# A nanobody against a Paenibacillus zinc-finger protein

The starting design is a nanobody that meets its target, a transcription factor zinc-finger domain-containing protein from Paenibacillus, with its CDR2 and CDR3 loops. All structures and binding effects here are computed, not measured in a laboratory.

Target sequence: MEDKMDFICPVCGYDELKQPPYDEKGNESFDVCLCCGFEFGVDDMLFTFEAYRKEWLSNGAKWFFANIQSDNWSVDDQLKNIEKIKPMYTPYNRRKR

Starting nanobody: EVQLLESGGGLVQAGDSLRLSCAASGRTDGINAMGWFRQAPGKEREFVAAIRVFLDLTYYADSVKGRFTISRDNAKNTVYLQMNSLKPEDTAIYYCAAQVSGGLILKLLTGDADYWGQGTQVTVSS

Co-folded model of the target and the binder:
Amino acid sequence: MEDKMDFICPVCGYDELKQPPYDEKGNESFDVCLCCGFEFGVDDMLFTFEAYRKEWLSNGAKWFFANIQSDNWSVDDQLKNIEKIKPMYTPYNRRKR
Amino acid sequence: EVQLLESGGGLVQAGDSLRLSCAASGRTDGINAMGWFRQAPGKEREFVAAIRVFLDLTYYADSVKGRFTISRDNAKNTVYLQMNSLKPEDTAIYYCAAQVSGGLILKLLTGDADYWGQGTQVTVSS
């Protein structure tokens, strides 16, 4: 339980978040994903993760903080990380339909 | 260093429209969001609208949703606030605000902006 795999952005699959986007009670971190730019506690009031992802992909999957983008980065590989997110650590679903 | 200059304020009647502009000058390449706040006499300054350079995402206060639209021009140095269906309670000094790189949008939305304009008066009479 203490080895949390929820350092993964539920929007884009970036897996090096500094903290989980939401805590065990569903409280927002108010951090921003450095890859897709989603700000937890702000953008989740306006977008589903899927809607934001589509908008981000349609704009070319640009990095919010491009300085950390690796040379061999693949958006398709990163998106696979979304499957790893445990349901009990995605409380945003109780806010959106 | 960034300087913000608002324009477009004035006196109008309820139901009218106005368009505010905010021109940014100086080191504008670091701006990641711009927005509008307003302050009526005797009240605290309140958030109105913001636009984020990344993906041009827009954010609105509930009191103005559906009536006001924030936009940014192609030059990326000017933002606009289109204010439709104006009401007397929209009377205020409107301030442009800007946030530079590395800032969270929440900081701008809560009034913790890096740069502020001088303000432009909007007066809506009944």

Numbering runs sequentially along each chain, without an antibody scheme. In CDR2, the binder's Phe54, Leu55 and Leu57 cover an aromatic-rich patch, while its Arg52 and Tyr59 make polar contacts with target Asp43. In CDR3, Leu104, Ile105 and Leu106 lie along target Glu39.

All changes are to the binder. Each variant is made from and compared with the baseline, the best design so far, and only an improvement replaces it.

## The hydrophobic side chains of CDR2 and CDR3

Does Leu55→Tyr + Ile105→Lys improve predicted binding? No, it makes it far worse. Leu55 rests against target Tyr52, Trp56 and Asn59, and Ile105 against target Glu39 and Val42, but the variant cannot be placed reliably. Extra bulk or charge may disrupt these nonpolar contacts.

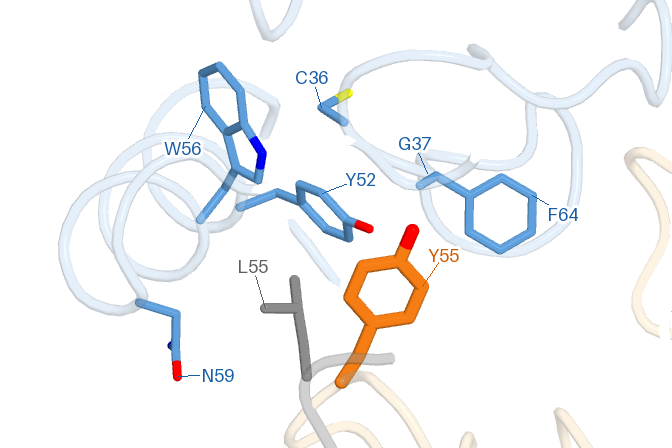
Leu55→Tyr, overlaid on the earlier pose near target Tyr52, Trp56 and Asn59, with the old side chain gray, the new one orange and target residues blue. Only one of the repeated predictions is pictured each time, with dashes for its possible hydrogen bonds; only those that persist from model to model count as bonds in the text.

Is predicted binding better after Phe54→Val + Leu57→Phe? No, it is much worse, with no dependable pose. The binder's Phe54 spans target Cys36, Gly37, Lys62, Trp63 and Phe64, probably too much surface for valine. A ring at 57 might also crowd target Phe47 and Tyr52.

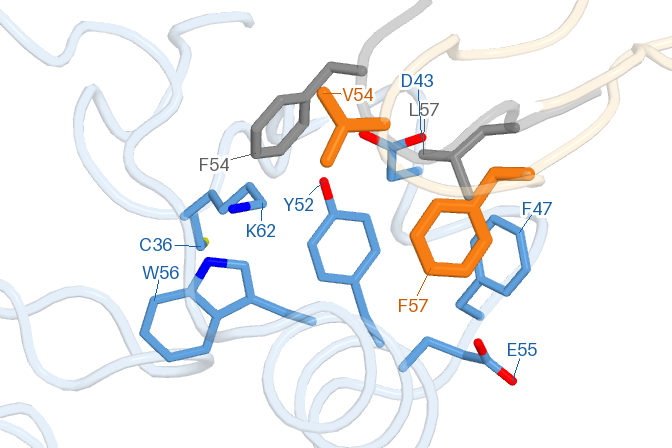
Phe54→Val + Leu57→Phe near target Cys36, Phe47, Tyr52 and Lys62.

Is the Asn32→Asp + Leu104→Tyr variant predicted to be better, worse or tied? Better. Tyr104 keeps the leucine's contacts with target Val32 and Glu39, and also touches and hydrogen-bonds to target Asp31. Binder position 32 makes no steady contact either way, so the tyrosine is the likelier cause, though it is not tested alone. Both changes enter the baseline.

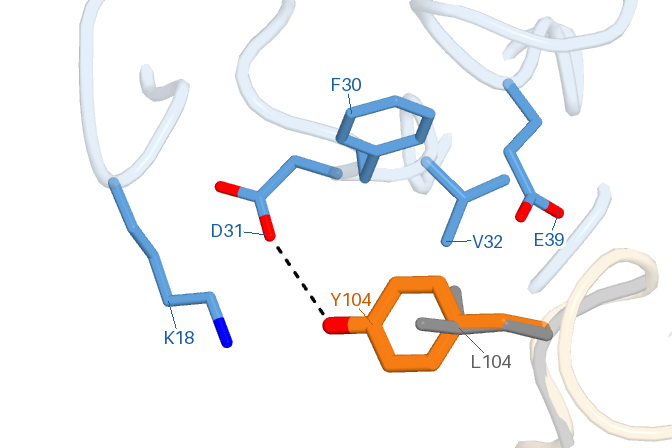
Leu104→Tyr beside target Asp31, Val32 and Glu39.

Is complex formation predicted to be favoured or disfavoured by Leu57→Phe + Ile105→His? Strongly disfavoured, and the binder's position becomes uncertain. Both sites trade an aliphatic side chain for a ring, which may fit poorly against target Phe47 and Tyr52 at 57, or target Val42 at 105.

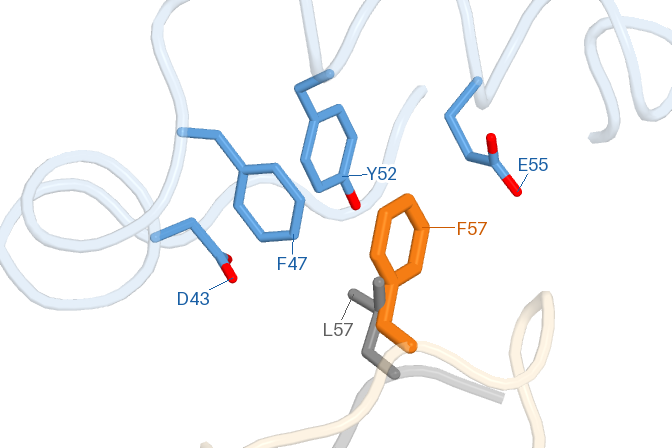
Leu57→Phe near target Phe47 and Tyr52.

## Around target Gly37, Glu39 and Phe47

Does Arg52→Lys + Leu57→Ile improve predicted binding? Yes. Lys52 keeps the hydrogen bond to the backbone of target Gly37 and the contact with target Phe64, but lacks arginine's salt bridge to target Asp43. Ile57 touches target Phe47 and Tyr52, as leucine does. These contacts do not explain the gain. Both changes are carried forward.

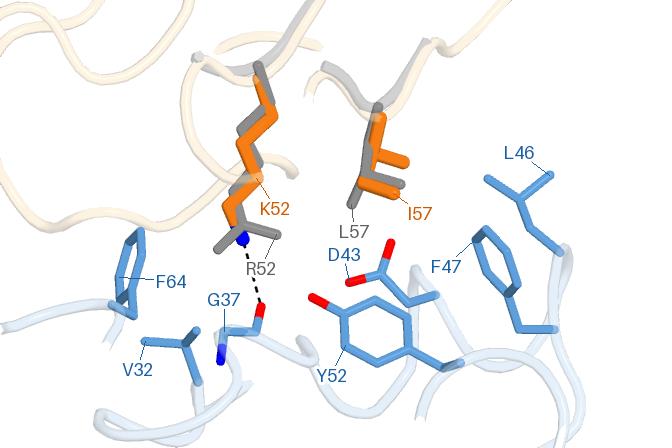
Arg52→Lys + Leu57→Ile among target Gly37, Asp43, Phe47, Tyr52 and Phe64.

Is binding expected to be better after Lys52→Tyr + Phe54→Ile + Leu55→Ile? No, far worse, and no trustworthy pose emerges. The binder loses the amine that bonds to target Gly37 and the ring against target Trp63 and Phe64, while 55 branches closer to its backbone. Any of these could be responsible.

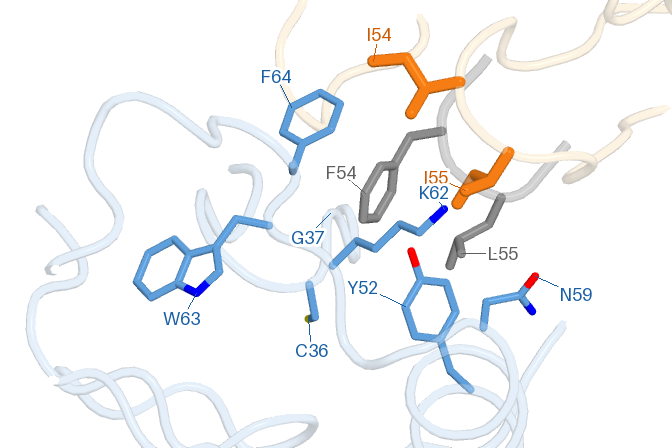
Phe54→Ile + Leu55→Ile, overlaid on the earlier pose near target Cys36, Tyr52, Trp63 and Phe64.

Do the predictions rate Tyr104→Trp + Ile105→Val better, worse or tied? Far worse. Trp104 still touches target Val32 and Glu39 and reaches target Phe64, but gives up the hydrogen bond to target Asp31. Val105 only grazes target Glu39, losing both the backbone hydrogen bond to it and the contact with target Val42. The CDR3 edge appears to loosen.

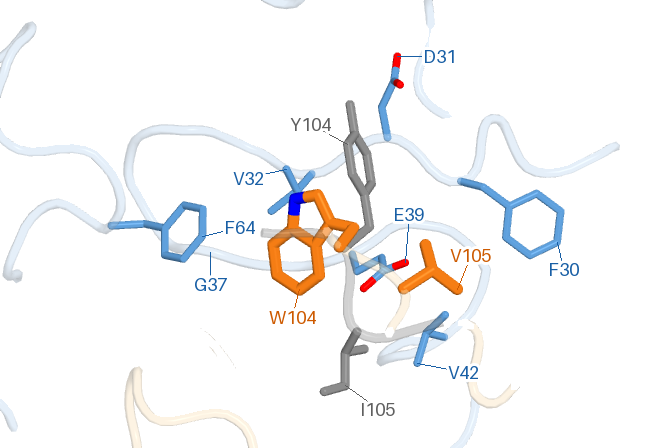
Tyr104→Trp + Ile105→Val near target Asp31, Glu39, Val42 and Phe64.

Does Lys52→Arg + Val100→Lys favour or disfavour the modelled complex? It strongly disfavours it. Arg52 keeps the bond to target Gly37 and restores the salt bridge to target Asp43, but loses contact with target Phe64. Position 100 has no steady contact before or after. The contacts hardly explain so large a drop, and an added salt bridge evidently guarantees nothing.

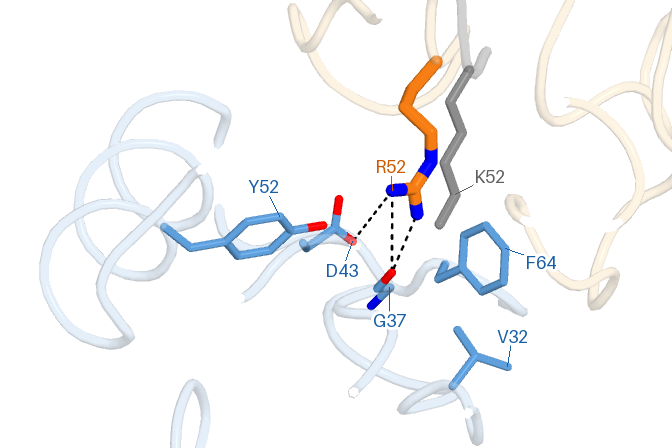
Lys52→Arg near target Gly37, Asp43 and Phe64.

Does Ile57→Val + Thr58→Ser improve predicted binding? No, it makes it worse. Val57 still meets target Phe47 and Tyr52, while 58 goes from brushing target Leu46 to brushing target Phe47. The binder's Asp32 gains contact with target Phe64 and its Lys52 bonds to target Tyr52, but its Phe54 loses target Trp56, Lys62 and Trp63. The smaller side chains may let CDR2 shift.

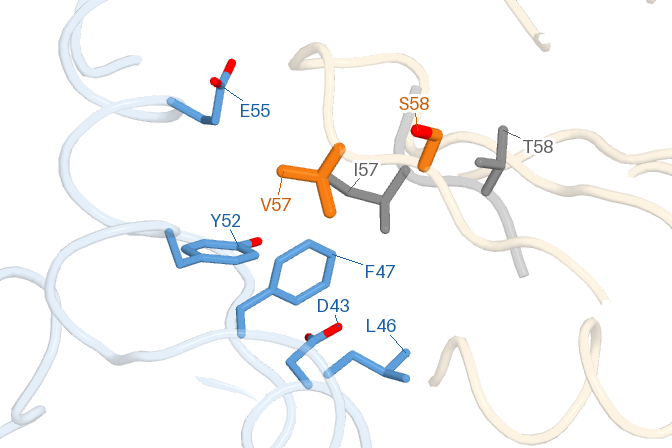
Ile57→Val + Thr58→Ser near target Leu46, Phe47 and Tyr52.

## The target's Phe30 and Asp31 strand and its aromatic patch

Is predicted binding better after Lys52→Arg + Tyr104→Leu + Ile105→Phe? No, it is much worse, without a reliable pose. Arg52 and Leu104 both occur in the starting design, which does settle on the target, so suspicion falls on the ring at 105, beside target Val42. Leucine also cannot supply tyrosine's hydrogen bond to target Asp31.

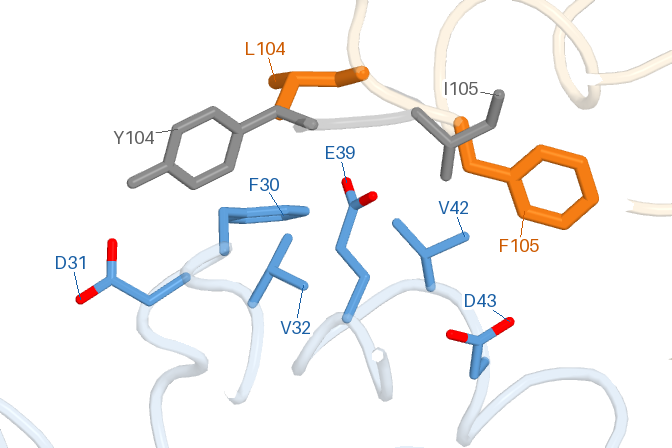
Tyr104→Leu + Ile105→Phe near target Asp31, Glu39 and Val42.

Does Phe54→Leu + Leu55→Thr + Leu106→Lys come out better, worse or tied in the predictions? Far worse, with no convincing placement. The CDR2 changes shrink the side chains covering the target's aromatic patch, and Lys106 brings a charge to where leucine touches target Phe30 and Val42. Their effects cannot be separated.

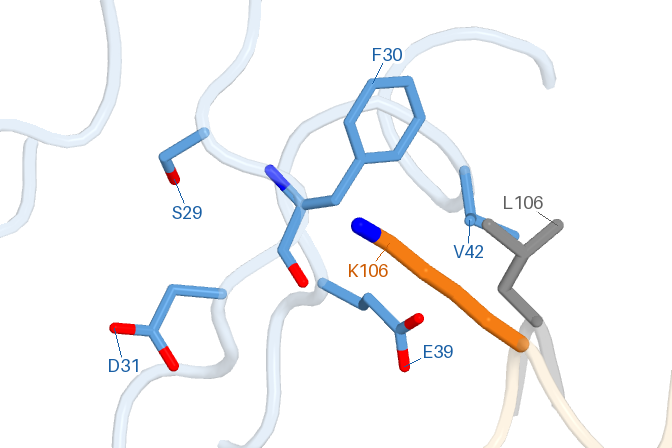
Leu106→Lys, overlaid on the earlier pose near target Phe30, Glu39 and Val42.

Is complex formation expected to be favoured or disfavoured by Ile57→Phe + Thr58→Gln + Tyr104→Arg? Disfavoured. Arg104 forms a salt bridge to target Asp31 and bonds to the backbone of target Phe30, but leaves target Val32. Phe57 keeps target Phe47 and Tyr52 and adds target Glu55, while Gln58 makes no steady contact. The binder's Phe54 loses target Trp56 and its Leu55 loses target Tyr52, so poorer packing may outweigh the new bonds.

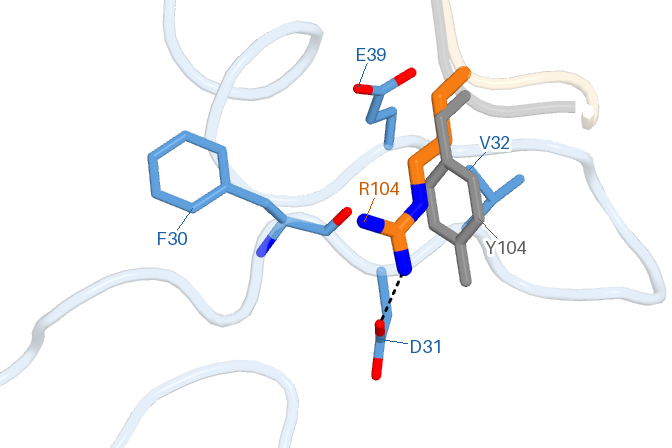
Tyr104→Arg beside target Phe30, Asp31, Val32 and Glu39.

Does Leu55→Tyr + Gly103→Phe + Leu106→Trp improve predicted binding? No, it makes it far worse, and the pose is uncertain. Each change adds a large ring. Crowding is plausible, particularly at 103, where even glycine skims target Val32, Glu39 and Phe64.

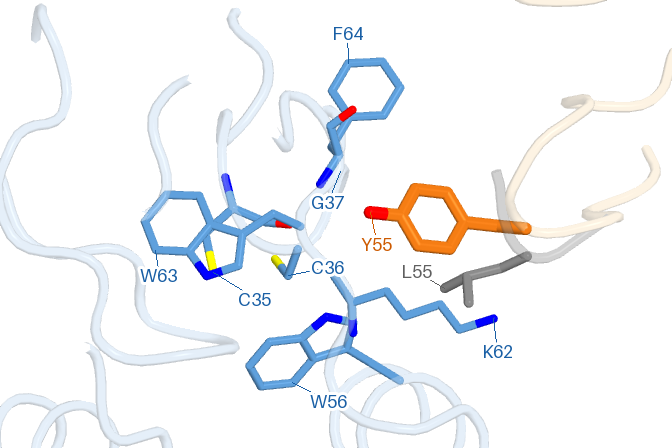
Leu55→Tyr, overlaid on the earlier pose near target Cys36, Trp56 and Phe64.

Is modelled binding better after Leu55→Pro + Gly103→Ala? No, much worse. Pro55 keeps leucine's partners, and Ala103 grazes only target Phe64. The binder's Asp32, Lys52 and Ile57 gain contacts, but its Phe54 loses target Cys36, Gly37 and Trp56. Proline's constrained backbone may pull the neighbouring ring out of place.

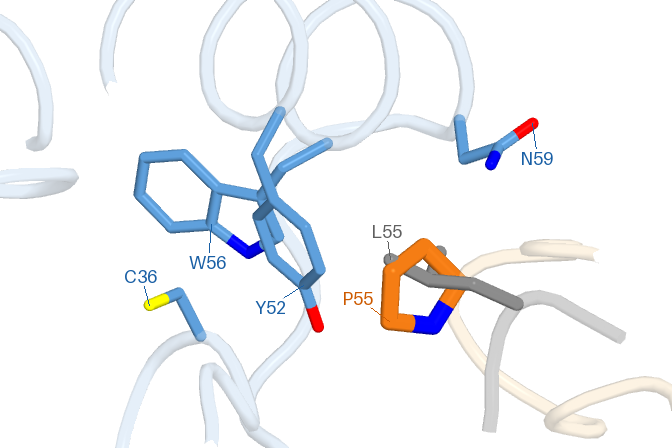
Leu55→Pro near target Cys36, Tyr52, Trp56 and Asn59.

## Along CDR3 and its CDR2 neighbours

Is the Val53→Leu + Val100→Arg + Gly102→Pro variant predicted to be better, worse or tied? Better. Pro102 lies against target Leu34 and Phe65, where glycine has no steady contact, and the binder's Asp32 now touches target Phe64. Positions 53 and 100 still lack steady contacts. Proline may both add nonpolar surface and stiffen the loop, though its share is not isolated. All three changes join the baseline.

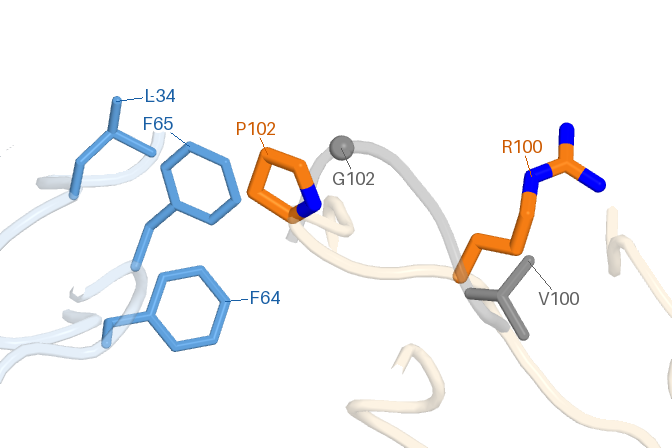
Gly102→Pro + Val100→Arg near target Leu34, Phe64 and Phe65, with the old binder overlaid on the new pose.

Does Ile57→Leu + Pro102→Gly + Ile105→Leu favour or disfavour the predicted complex? It strongly disfavours it. Gly102 gives up target Leu34 and Phe65, Leu57 loses target Phe47, and the binder's Asp32 leaves target Phe64. Leu105 keeps target Val42 and the backbone bond to target Glu39, but no longer nestles against the glutamate. The losses support a role for proline and for isoleucine's shape, without singling out either.

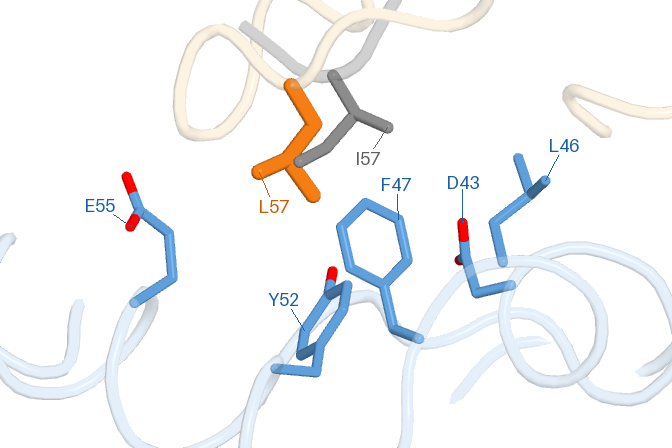
Ile57→Leu near target Phe47 and Tyr52.

Does Leu55→Asp + Tyr104→His improve predicted binding? No, it makes it far worse, leaving no dependable pose. Aspartate probably pays a penalty for shedding water beside target Tyr52 and Trp56, and the shorter histidine may not reach target Asp31.

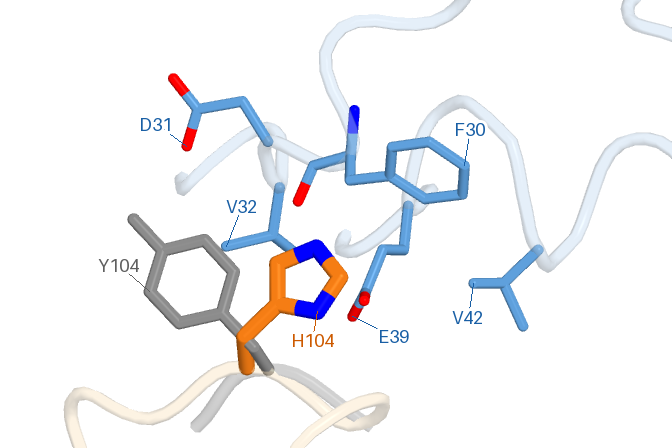
Tyr104→His, overlaid on the earlier pose near target Asp31, Val32 and Glu39.

Is predicted binding better after Ile57→Leu + Leu106→Pro? No, it is much worse, and the binder cannot be placed with confidence. Other designs with Leu57 do settle, making proline the likelier problem. It lacks a backbone NH, which could break the hydrogen bond from 106 to target Glu39, and offers less reach toward target Phe30 and Val42.

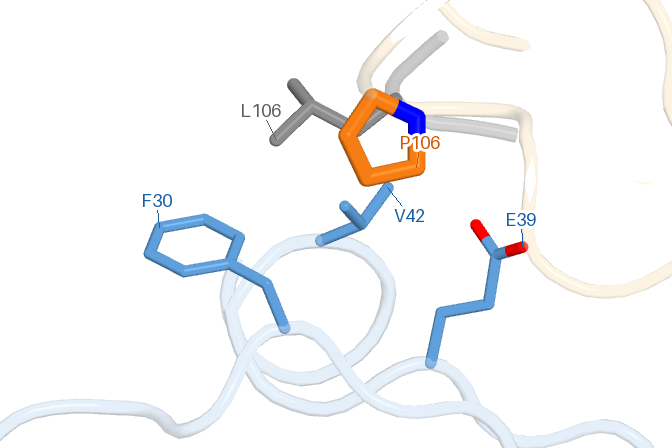
Leu106→Pro near target Phe30, Glu39 and Val42.

## What this target wants from a binder

The best design carries Asn32→Asp + Arg52→Lys + Val53→Leu + Leu57→Ile + Val100→Arg + Gly102→Pro + Leu104→Tyr. It is predicted to bind far better than the start, with a confidently modelled interface.

Final nanobody: EVQLLESGGGLVQAGDSLRLSCAASGRTDGIDAMGWFRQAPGKEREFVAAIKLFLDITYYADSVKGRFTISRDNAKNTVYLQMNSLKPEDTAIYYCAAQRSPGYILKLLTGDADYWGQGTQVTVSS

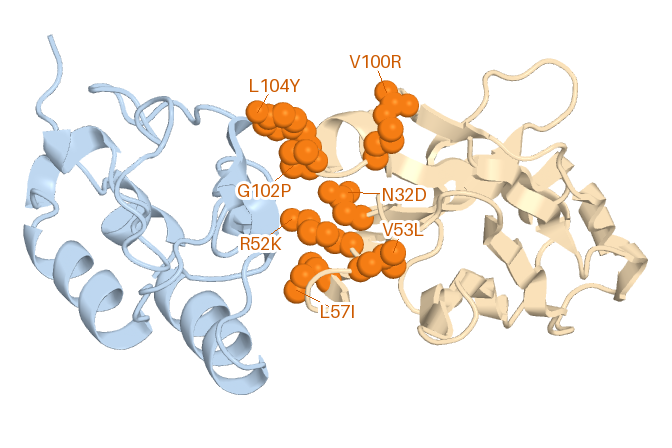
The final complex, with the target pale blue, the binder pale orange and side chains that differ from the start as orange spheres.

In CDR2, the predictions favour a broad ring at 54 and medium aliphatic side chains at 55 and 57: Phe, Leu and Ile cover the target's aromatic patch. They favour Lys52, which bonds to target Gly37 and, in the final design, forms a salt bridge with target Asp43. The binder's Tyr59, never varied, also bonds to that aspartate.

In CDR3, they favour Pro102 against target Leu34 and Phe65, a small Gly103, and Tyr104, which combines a ring against target Val32 with a hydrogen bond to target Asp31. Ile105 and Leu106 supply backbone bonds to target Glu39 and nonpolar cover for target Val42.

Because changes come in groups, these preferences are inferences. The predictions advise against shrinking Phe54, putting charges or rings at 55, 105 or 106, placing proline at 55 or 106, and gaining salt bridges at the expense of close packing.